# Mutation by mutation: a minibinder for a lactococcin 972 family bacteriocin

The target is a lactococcin 972 family bacteriocin from Actinomycetes; the sequence shown may be one domain of it.

Target sequence: MLINRTSLKAGAKKTAAIASLAGFILVGSASSAQAASGGGALPTSSGGVSPAACSQVSGGTWCRGSEASGVLKHCYSNYSHPTNYHSSTTVMGSATDKGYANAGYFSYSGATGGWAYTCYAYYNSNA

Starting binder, the first template: QPNPSADFDEAAFKAFVAAQSRRVSREELLSMLEDEREEIYDRVEDGLDAEYARRFEEYYQAVKQ

Structure prediction before any mutation:
Amino acid sequence: MLINRTSLKAGAKKTAAIASLAGFILVGSASSAQAASGGGALPTSSGGVSPAACSQVSGGTWCRGSEASGVLKHCYSNYSHPTNYHSSTTVMGSATDKGYANAGYFSYSGATGGWAYTCYAYYNSNA
Amino acid sequence: QPNPSADFDEAAFKAFVAAQSRRVSREELLSMLEDEREEIYDRVEDGLDAEYARRFEEYYQAVKQ
């Protein structure tokens, strides 16, 4: 396969579509508009942690929050996407962690630190 | 865009202190804050999170009083 463009295999060229295959990937490329990734600062409740929350974002399920971990606070960002290789990221001051996963599995990320750090949680549906 | 990842969240700190003050002795609370202080100073030694550490110290001393 020498070639990703070598879908020269018979039917693949569907050339018919003239569409020419080559364009397919460009269509999905960065026209920028897609919010393939997202996230930010997590809100803090009266107990000093961010309640666990899950949302459907960019076609996947993004779960994030923070919790007590011994005398410190642990922040996390976990993301699942049904069709894409993907990632999730947690930032807590200078601490950063990023996890990756194949389609159908959750990626996991987490960081532990002082209680006055703001947790930042991110997801990326395209790794 | 600004990257406030090391900002000190005063409300979160105060909420933690209030919650722990209802559950543990003052001596235990101070010990917990001292353990947190150690973790923060490890970051500062590498030149990271200096502003956070300065604000943490300020609030830690206020609790200690």

Every structure and every effect on binding described here is computed, not measured.

## Trial 1: F13->A + E36->F

F13, on the binder's first helix, rests against the target's A116. E36, on the second helix, lies along the target's L72 and G114, and its side chain hydrogen-bonds to the backbone of W115.

The binder is changed by F13->A + E36->F. What follows for predicted binding is severe impairment, and the template stays as it was.

The model no longer places this binder dependably, so its new contacts can't be read. Alanine gives up most of the bulk at 13, and phenylalanine cannot make a side-chain hydrogen bond at 36. Either loss could be to blame, and this trial can't separate them.

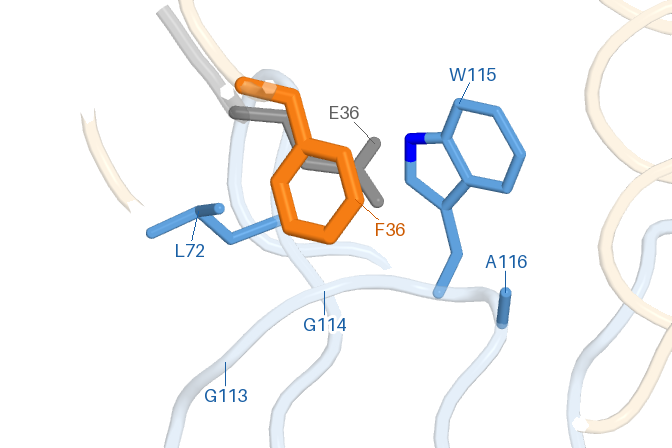
Close-up of E36->F, with the old side chain in gray, the new one in orange and the target's L72, G113, G114, W115 and A116 in blue. Only one of the repeated predictions is pictured each time, with dashes for its possible hydrogen bonds; the description keeps to bonds found in a majority of the models.

## Trial 2: F16->I

F16, also on the first helix, sits against the target's W115, an aromatic ring facing an aromatic residue.

With F16->I in place, the binder is predicted to bind the target much worse. The mutation is dropped.

I16 still reaches W115, but contacts elsewhere change. The binder's S5 loses touch with the target's Y120, R43 loses its hydrogen bond to Y117, and D49 no longer rests on S94; P2 gains a contact with Y122. A likely reason is that isoleucine, smaller and not aromatic, is a poorer partner for tryptophan.

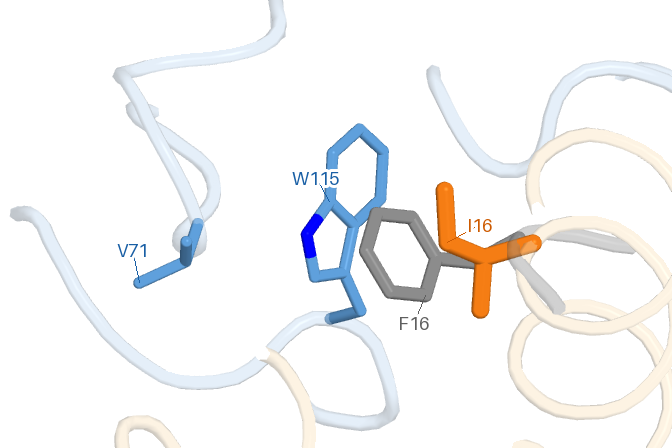
Close-up of F16->I beside the target's V71 and W115.

## Trial 3: M32->W

M32, on the second helix, makes a nonpolar contact with the target's V71.

Under the M32->W variant, interaction with the target is predicted to be disfavoured, by a plain margin. The template keeps its methionine.

W32 touches V71 just as M32 did. Further off, the binder's S5 loses its contact with Y120 while P2 picks up one with Y122. Tryptophan's greater, more rigid bulk may fit less easily here, though the contacts alone don't settle it.

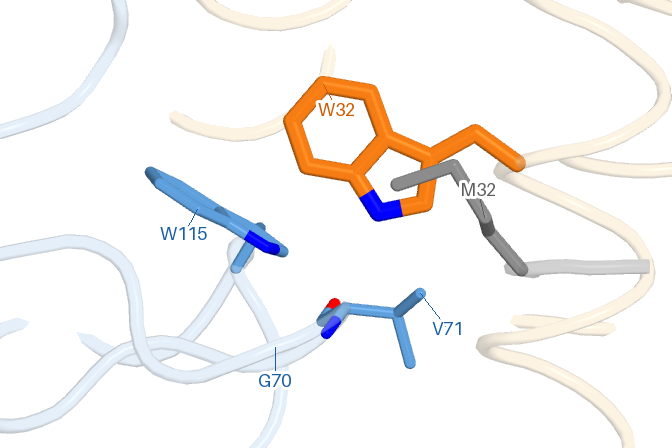
Close-up of M32->W beside the target's G70, V71 and W115.

## Trial 4: F8->Y

F8 lies in the loop before the first helix, with its ring against the target's A116. Tyrosine keeps the ring and adds one hydroxyl group.

In the F8->Y variant, recognition of the target is predicted to be far poorer than in the template, which is kept.

No trustworthy placement emerges, so there are no new contacts to compare. The likely problem is the hydroxyl: it brings a polar group to a spot where phenylalanine offered only nonpolar surface to an alanine.

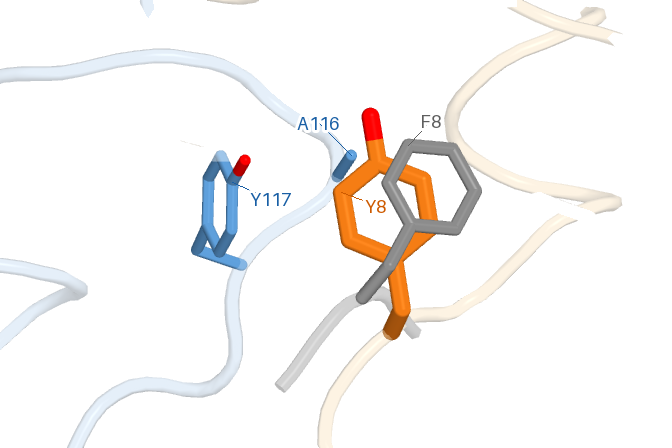
Close-up of F8->Y beside the target's A116 and Y117.

## Trial 5: D7->E + D9->E

Both residues sit in the same loop as F8. D7 has only a marginal contact with the target's A116 and Y117. D9 rests against A116 and pairs with it, backbone to backbone. Glutamate keeps the negative charge but is one carbon longer.

The binder is changed by D7->E + D9->E. What follows for predicted binding is a large impairment, so both aspartates stay.

The binder shifts on the target. E9 keeps the backbone pairing and gains a hydrogen bond to T118, but no longer rests on A116. The binder's S5 loses Y120, R43 its hydrogen bond to Y117, and L48 its contact with S94, while E36 now touches W115. The extra length probably disturbs a close-fitting loop, but the trial doesn't say which glutamate matters more.

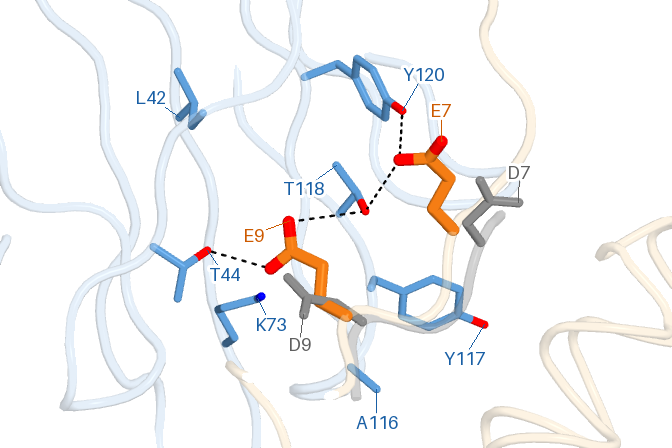
Close-up of D7->E and D9->E among the target's L42, T44, K73, A116, Y117, T118 and Y120.

## Trial 6: F13->G + R43->Y

F13 again rests on the target's A116. R43, on the second helix, hydrogen-bonds to the backbone of M92 and to Y117, and also lies against Y117.

With F13->G + R43->Y in place, the binder is predicted to bind the target much worse. The template is unchanged.

The modelled placement is again unreliable. Glycine has no side chain to fill the space at 13, and tyrosine lacks arginine's positive charge and reach at 43. The two losses came together, so their shares are unknown.

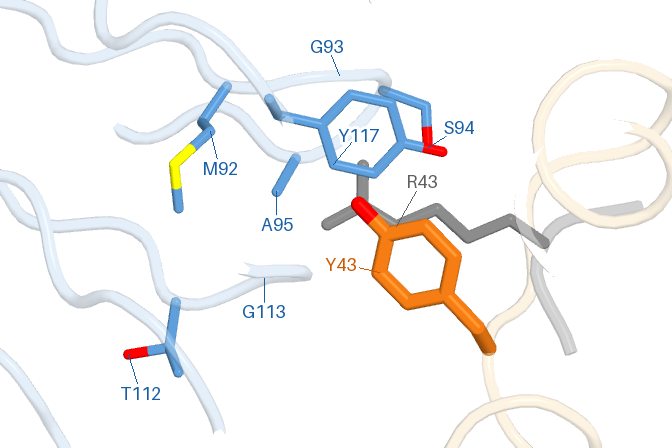
Close-up of R43->Y among the target's M92, G93, S94, A95, T112, G113 and Y117.

## Trial 7: D35->E

D35, on the second helix, touches the target's V71. As in trial 5, the mutation lengthens an acidic side chain by one carbon without changing its charge.

Under the D35->E variant, interaction with the target is predicted to be favoured, by a plain margin. E35 joins the template.

The listed contact is the same: E35 rests against V71, as D35 did. The extra carbon may add a little nonpolar surface beside the valine, but the contacts don't really explain the gain.

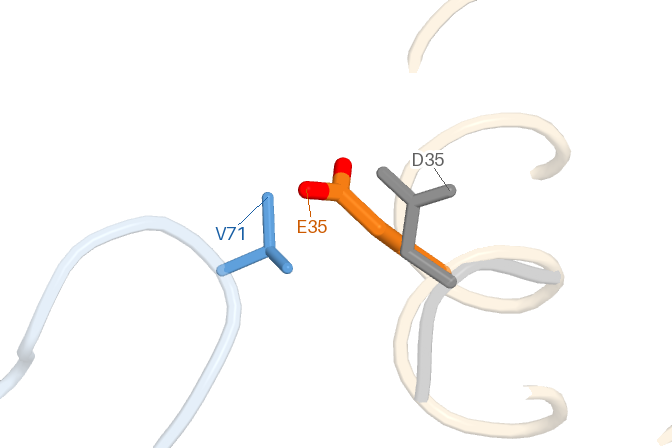
Close-up of D35->E beside the target's V71.

## Trial 8: E36->Q

E36 touches the target's L72 and G114 and hydrogen-bonds to the backbone of W115. Glutamine is almost the same size but carries no charge.

In the E36->Q variant, recognition of the target is predicted to be plainly improved over the template. Q36 is carried forward, alongside E35.

Q36 keeps the hydrogen bond to the W115 backbone and adds one to the backbone of V71. It also touches W115 as well as L72 and G114. A neutral, polar side chain probably suits this stretch of exposed backbone and nonpolar surface better than a charged one.

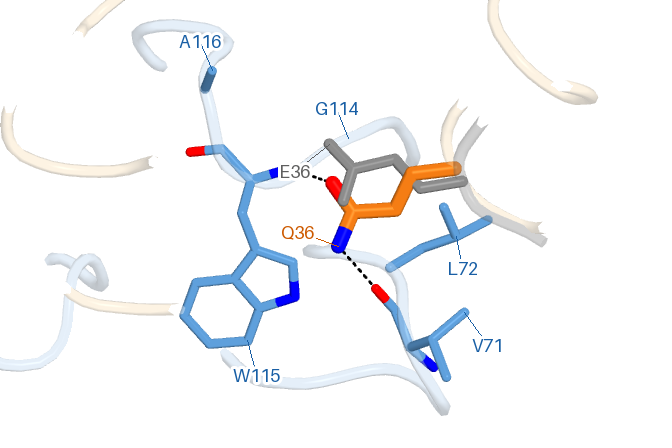
Close-up of E36->Q among the target's V71, L72, G114, W115 and A116.

## Trial 9: I40->A + Y59->A

I40, on the second helix, only grazes the target's Y117. Y59, on the third helix, has no steady contact with the target.

The binder is changed by I40->A + Y59->A. What follows for predicted binding is a plain enhancement, and both alanines enter the template.

A40 still grazes Y117, and A59 touches nothing on the target. The one listed change elsewhere is a loss, as the binder's D9 no longer rests against A116. The contacts therefore don't explain the gain, and it can't be assigned to either mutation.

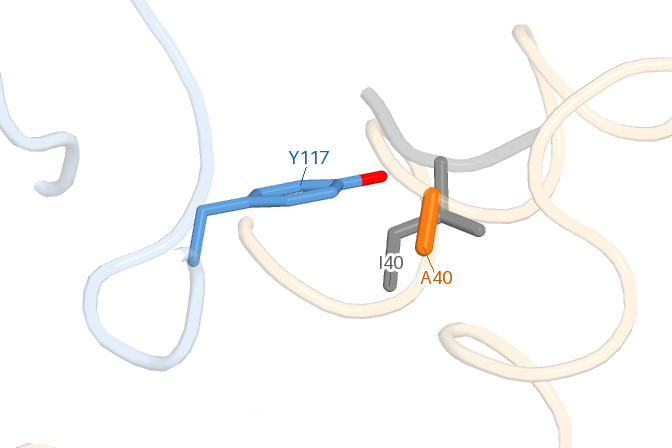
Close-up of I40->A beside the target's Y117.

## Trial 10: Q36->W

In the current template, Q36 hydrogen-bonds to the backbone of the target's V71 and W115 and rests on G114 and W115.

With Q36->W in place, the binder is predicted to bind the target worse, by a plain margin. Q36 stays.

W36 still lies against G114 and W115 and keeps the hydrogen bond to the V71 backbone, but the one to W115 is gone. The added aromatic surface apparently doesn't repay that lost polar contact.

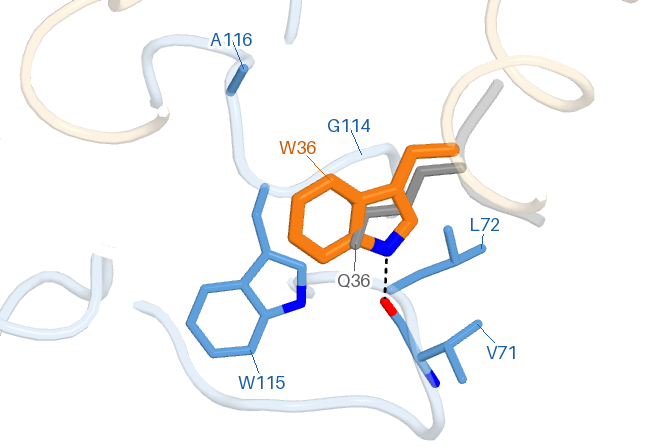
Close-up of Q36->W among the target's V71, L72, G114, W115 and A116.

## Trial 11: R43->I

R43 now hydrogen-bonds to the backbone of both M92 and T112 on the target, as well as to Y117, which it also lies against.

Under the R43->I variant, interaction with the target is predicted to be strongly disfavoured. The arginine is kept.

I43 has only a faint contact with Y117. Isoleucine's side chain cannot hydrogen-bond, so the whole polar network at this position disappears, which is the likely reason for the fall.

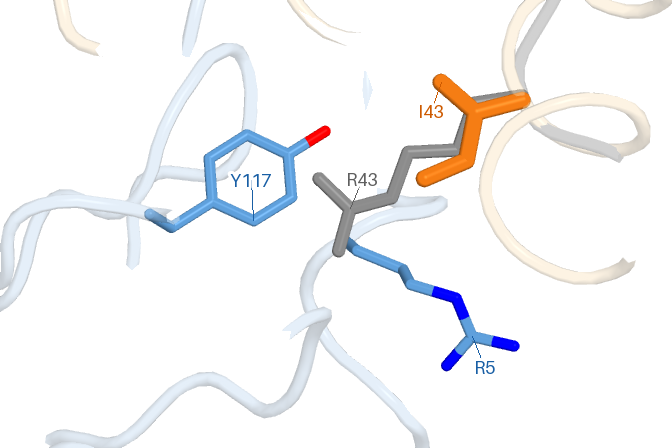
Close-up of R43->I beside the target's R5 and Y117, with the old binder laid onto the new pose.

## Trial 12: D9->I

In the template, D9's side chain hydrogen-bonds to the target's T44, while its backbone pairs with that of A116.

In the D9->I variant, recognition of the target is predicted to be far poorer than in the template, which is retained.

The binder has no dependable placement, so its contacts can't be compared. Isoleucine is nonpolar and can't replace the side-chain hydrogen bond to T44, a plausible cause of the drop.

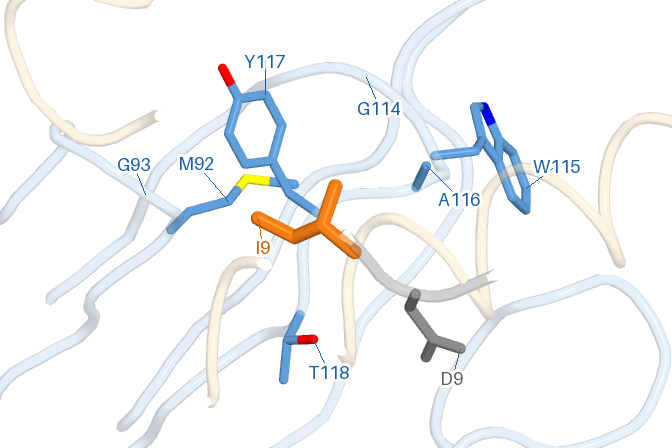
Close-up of D9->I among the target's M92, G93, G114, W115, A116, Y117 and T118, with the variant laid onto the earlier design's pose.

## Trial 13: F13->Y + F16->H

These two first-helix phenylalanines rest on neighbouring target residues, F13 on A116 and F16 on W115. Both replacements are aromatic, but more polar.

The binder is changed by F13->Y + F16->H. What follows for predicted binding is a large impairment, and neither mutation is kept.

The binder settles in a different place on the target. Y13 hydrogen-bonds to H74 and lies against Y76, N78 and Y108; H16 hydrogen-bonds to D97 and the backbone of Y108, touching both residues. The added polarity probably favours these polar partners over the original nonpolar contacts, though the trial can't divide the effect between the two.

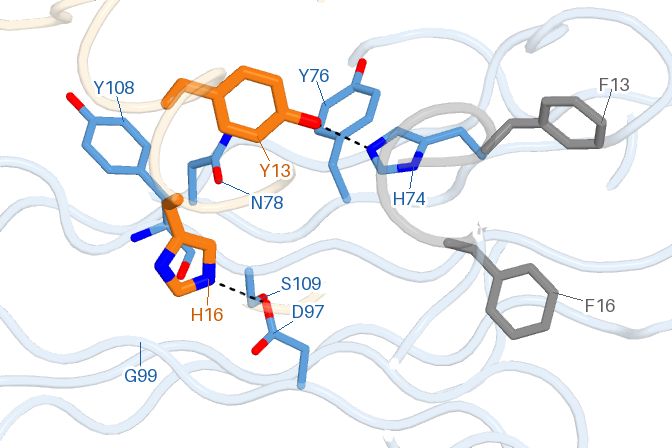
Close-up of F13->Y and F16->H among the target's H74, Y76, N78, D97, G99, Y108 and S109, with the old binder laid onto the new pose.

## Trial 14: F56->V

F56, on the third helix, makes only slight contact with the target's A116.

With F56->V in place, the binder is predicted to bind the target much worse. F56 stays.

V56 has no steady contact with the target, while the binder's D9 regains one with A116. So small a change in contacts doesn't account for so large a fall. Valine is much smaller than phenylalanine, and the lost bulk may matter within the binder itself.

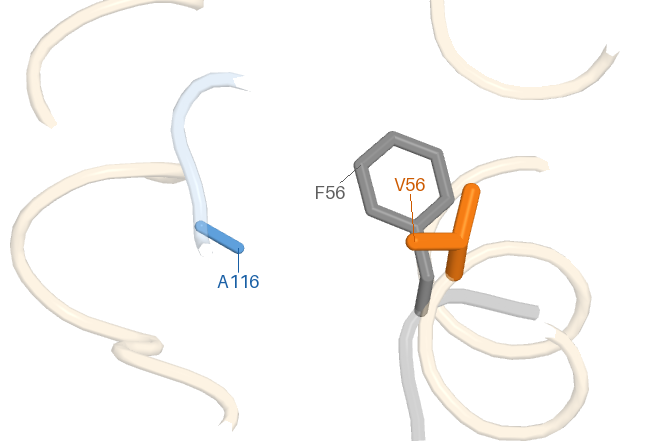
Close-up of F56->V beside the target's A116.

## Trial 15: F13->I

F13 rests on the target's A116, and this time it changes alone, to a side chain that is still nonpolar but not aromatic.

Under the F13->I variant, interaction with the target is predicted to be strongly disfavoured. The template keeps F13.

The placement is no longer reliable. Since isoleucine is also greasy, nonpolar character alone seems not to be enough; the size and flatness of the aromatic ring probably matter too.

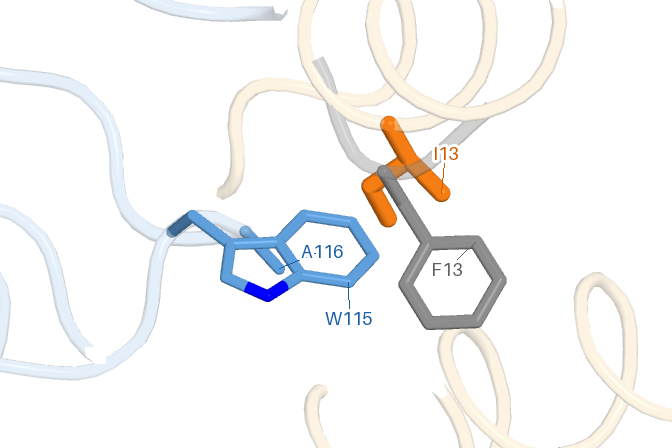
Close-up of F13->I beside the target's W115 and A116.

## Trial 16: E39->K + Y52->F

E39, on the second helix, rests on the target's L72. Y52, on the third, lies against A116 and Y117, and its side chain hydrogen-bonds to the backbone of Y117.

In the E39->K + Y52->F variant, recognition of the target is predicted to be plainly poorer than in the template, which stands.

K39 still touches L72, and F52 still touches A116 and Y117, but the hydrogen bond to Y117 is lost along with tyrosine's hydroxyl. That loss may contribute, as may the reversed charge at 39; the trial can't tell them apart.

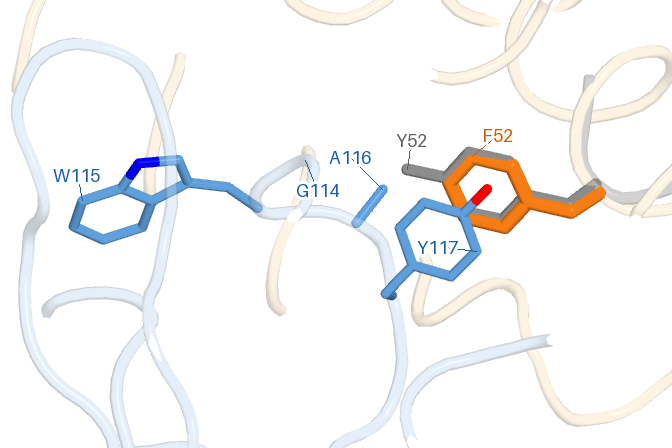
Close-up of Y52->F among the target's G114, W115, A116 and Y117.

## The best design

The best design is the template from trial 9, which carries D35->E, E36->Q, I40->A and Y59->A. It is predicted to bind far better than the starting binder.

Final binder: QPNPSADFDEAAFKAFVAAQSRRVSREELLSMLEEQREEAYDRVEDGLDAEYARRFEEAYQAVKQ

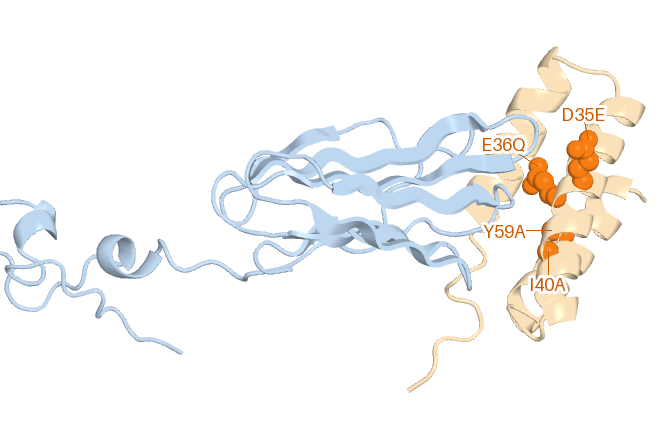
The whole final complex, with the target in pale blue, the binder in pale orange and the side chains that differ from the start as orange spheres.

## What this target wants from a binder

The predictions favor phenylalanine at binder positions 8, 13 and 16, facing the target's A116 and W115. Tyrosine at 8 and isoleucine at 13 or 16 each brought a large predicted loss on their own. Alanine, glycine and tyrosine at 13, and histidine at 16, also appeared in much weaker variants, but always with a second mutation.

Position 43 calls for arginine, which reaches the backbone of M92 and T112 as well as Y117; isoleucine alone fails badly in the models. Position 9 favors aspartate. Isoleucine there is strongly disfavoured, and glutamate fared badly too, though only together with D7->E.

Position 36 suits a neutral, polar side chain that can hydrogen-bond to the target's backbone: glutamine is predicted to be better than either glutamate or tryptophan. Near V71, glutamate is preferred to aspartate at 35, and methionine to tryptophan at 32. F56 is worth keeping despite its slight contact with the target.

Some lessons remain open. Alanines at 40 and 59 helped as a pair, and E39 and Y52 were only changed together, so their separate roles are unknown. Overall, the predictions advise against polar groups on the phenylalanine face, against nonpolar replacements for D9 and R43, and against assuming that a bulkier side chain will bind better.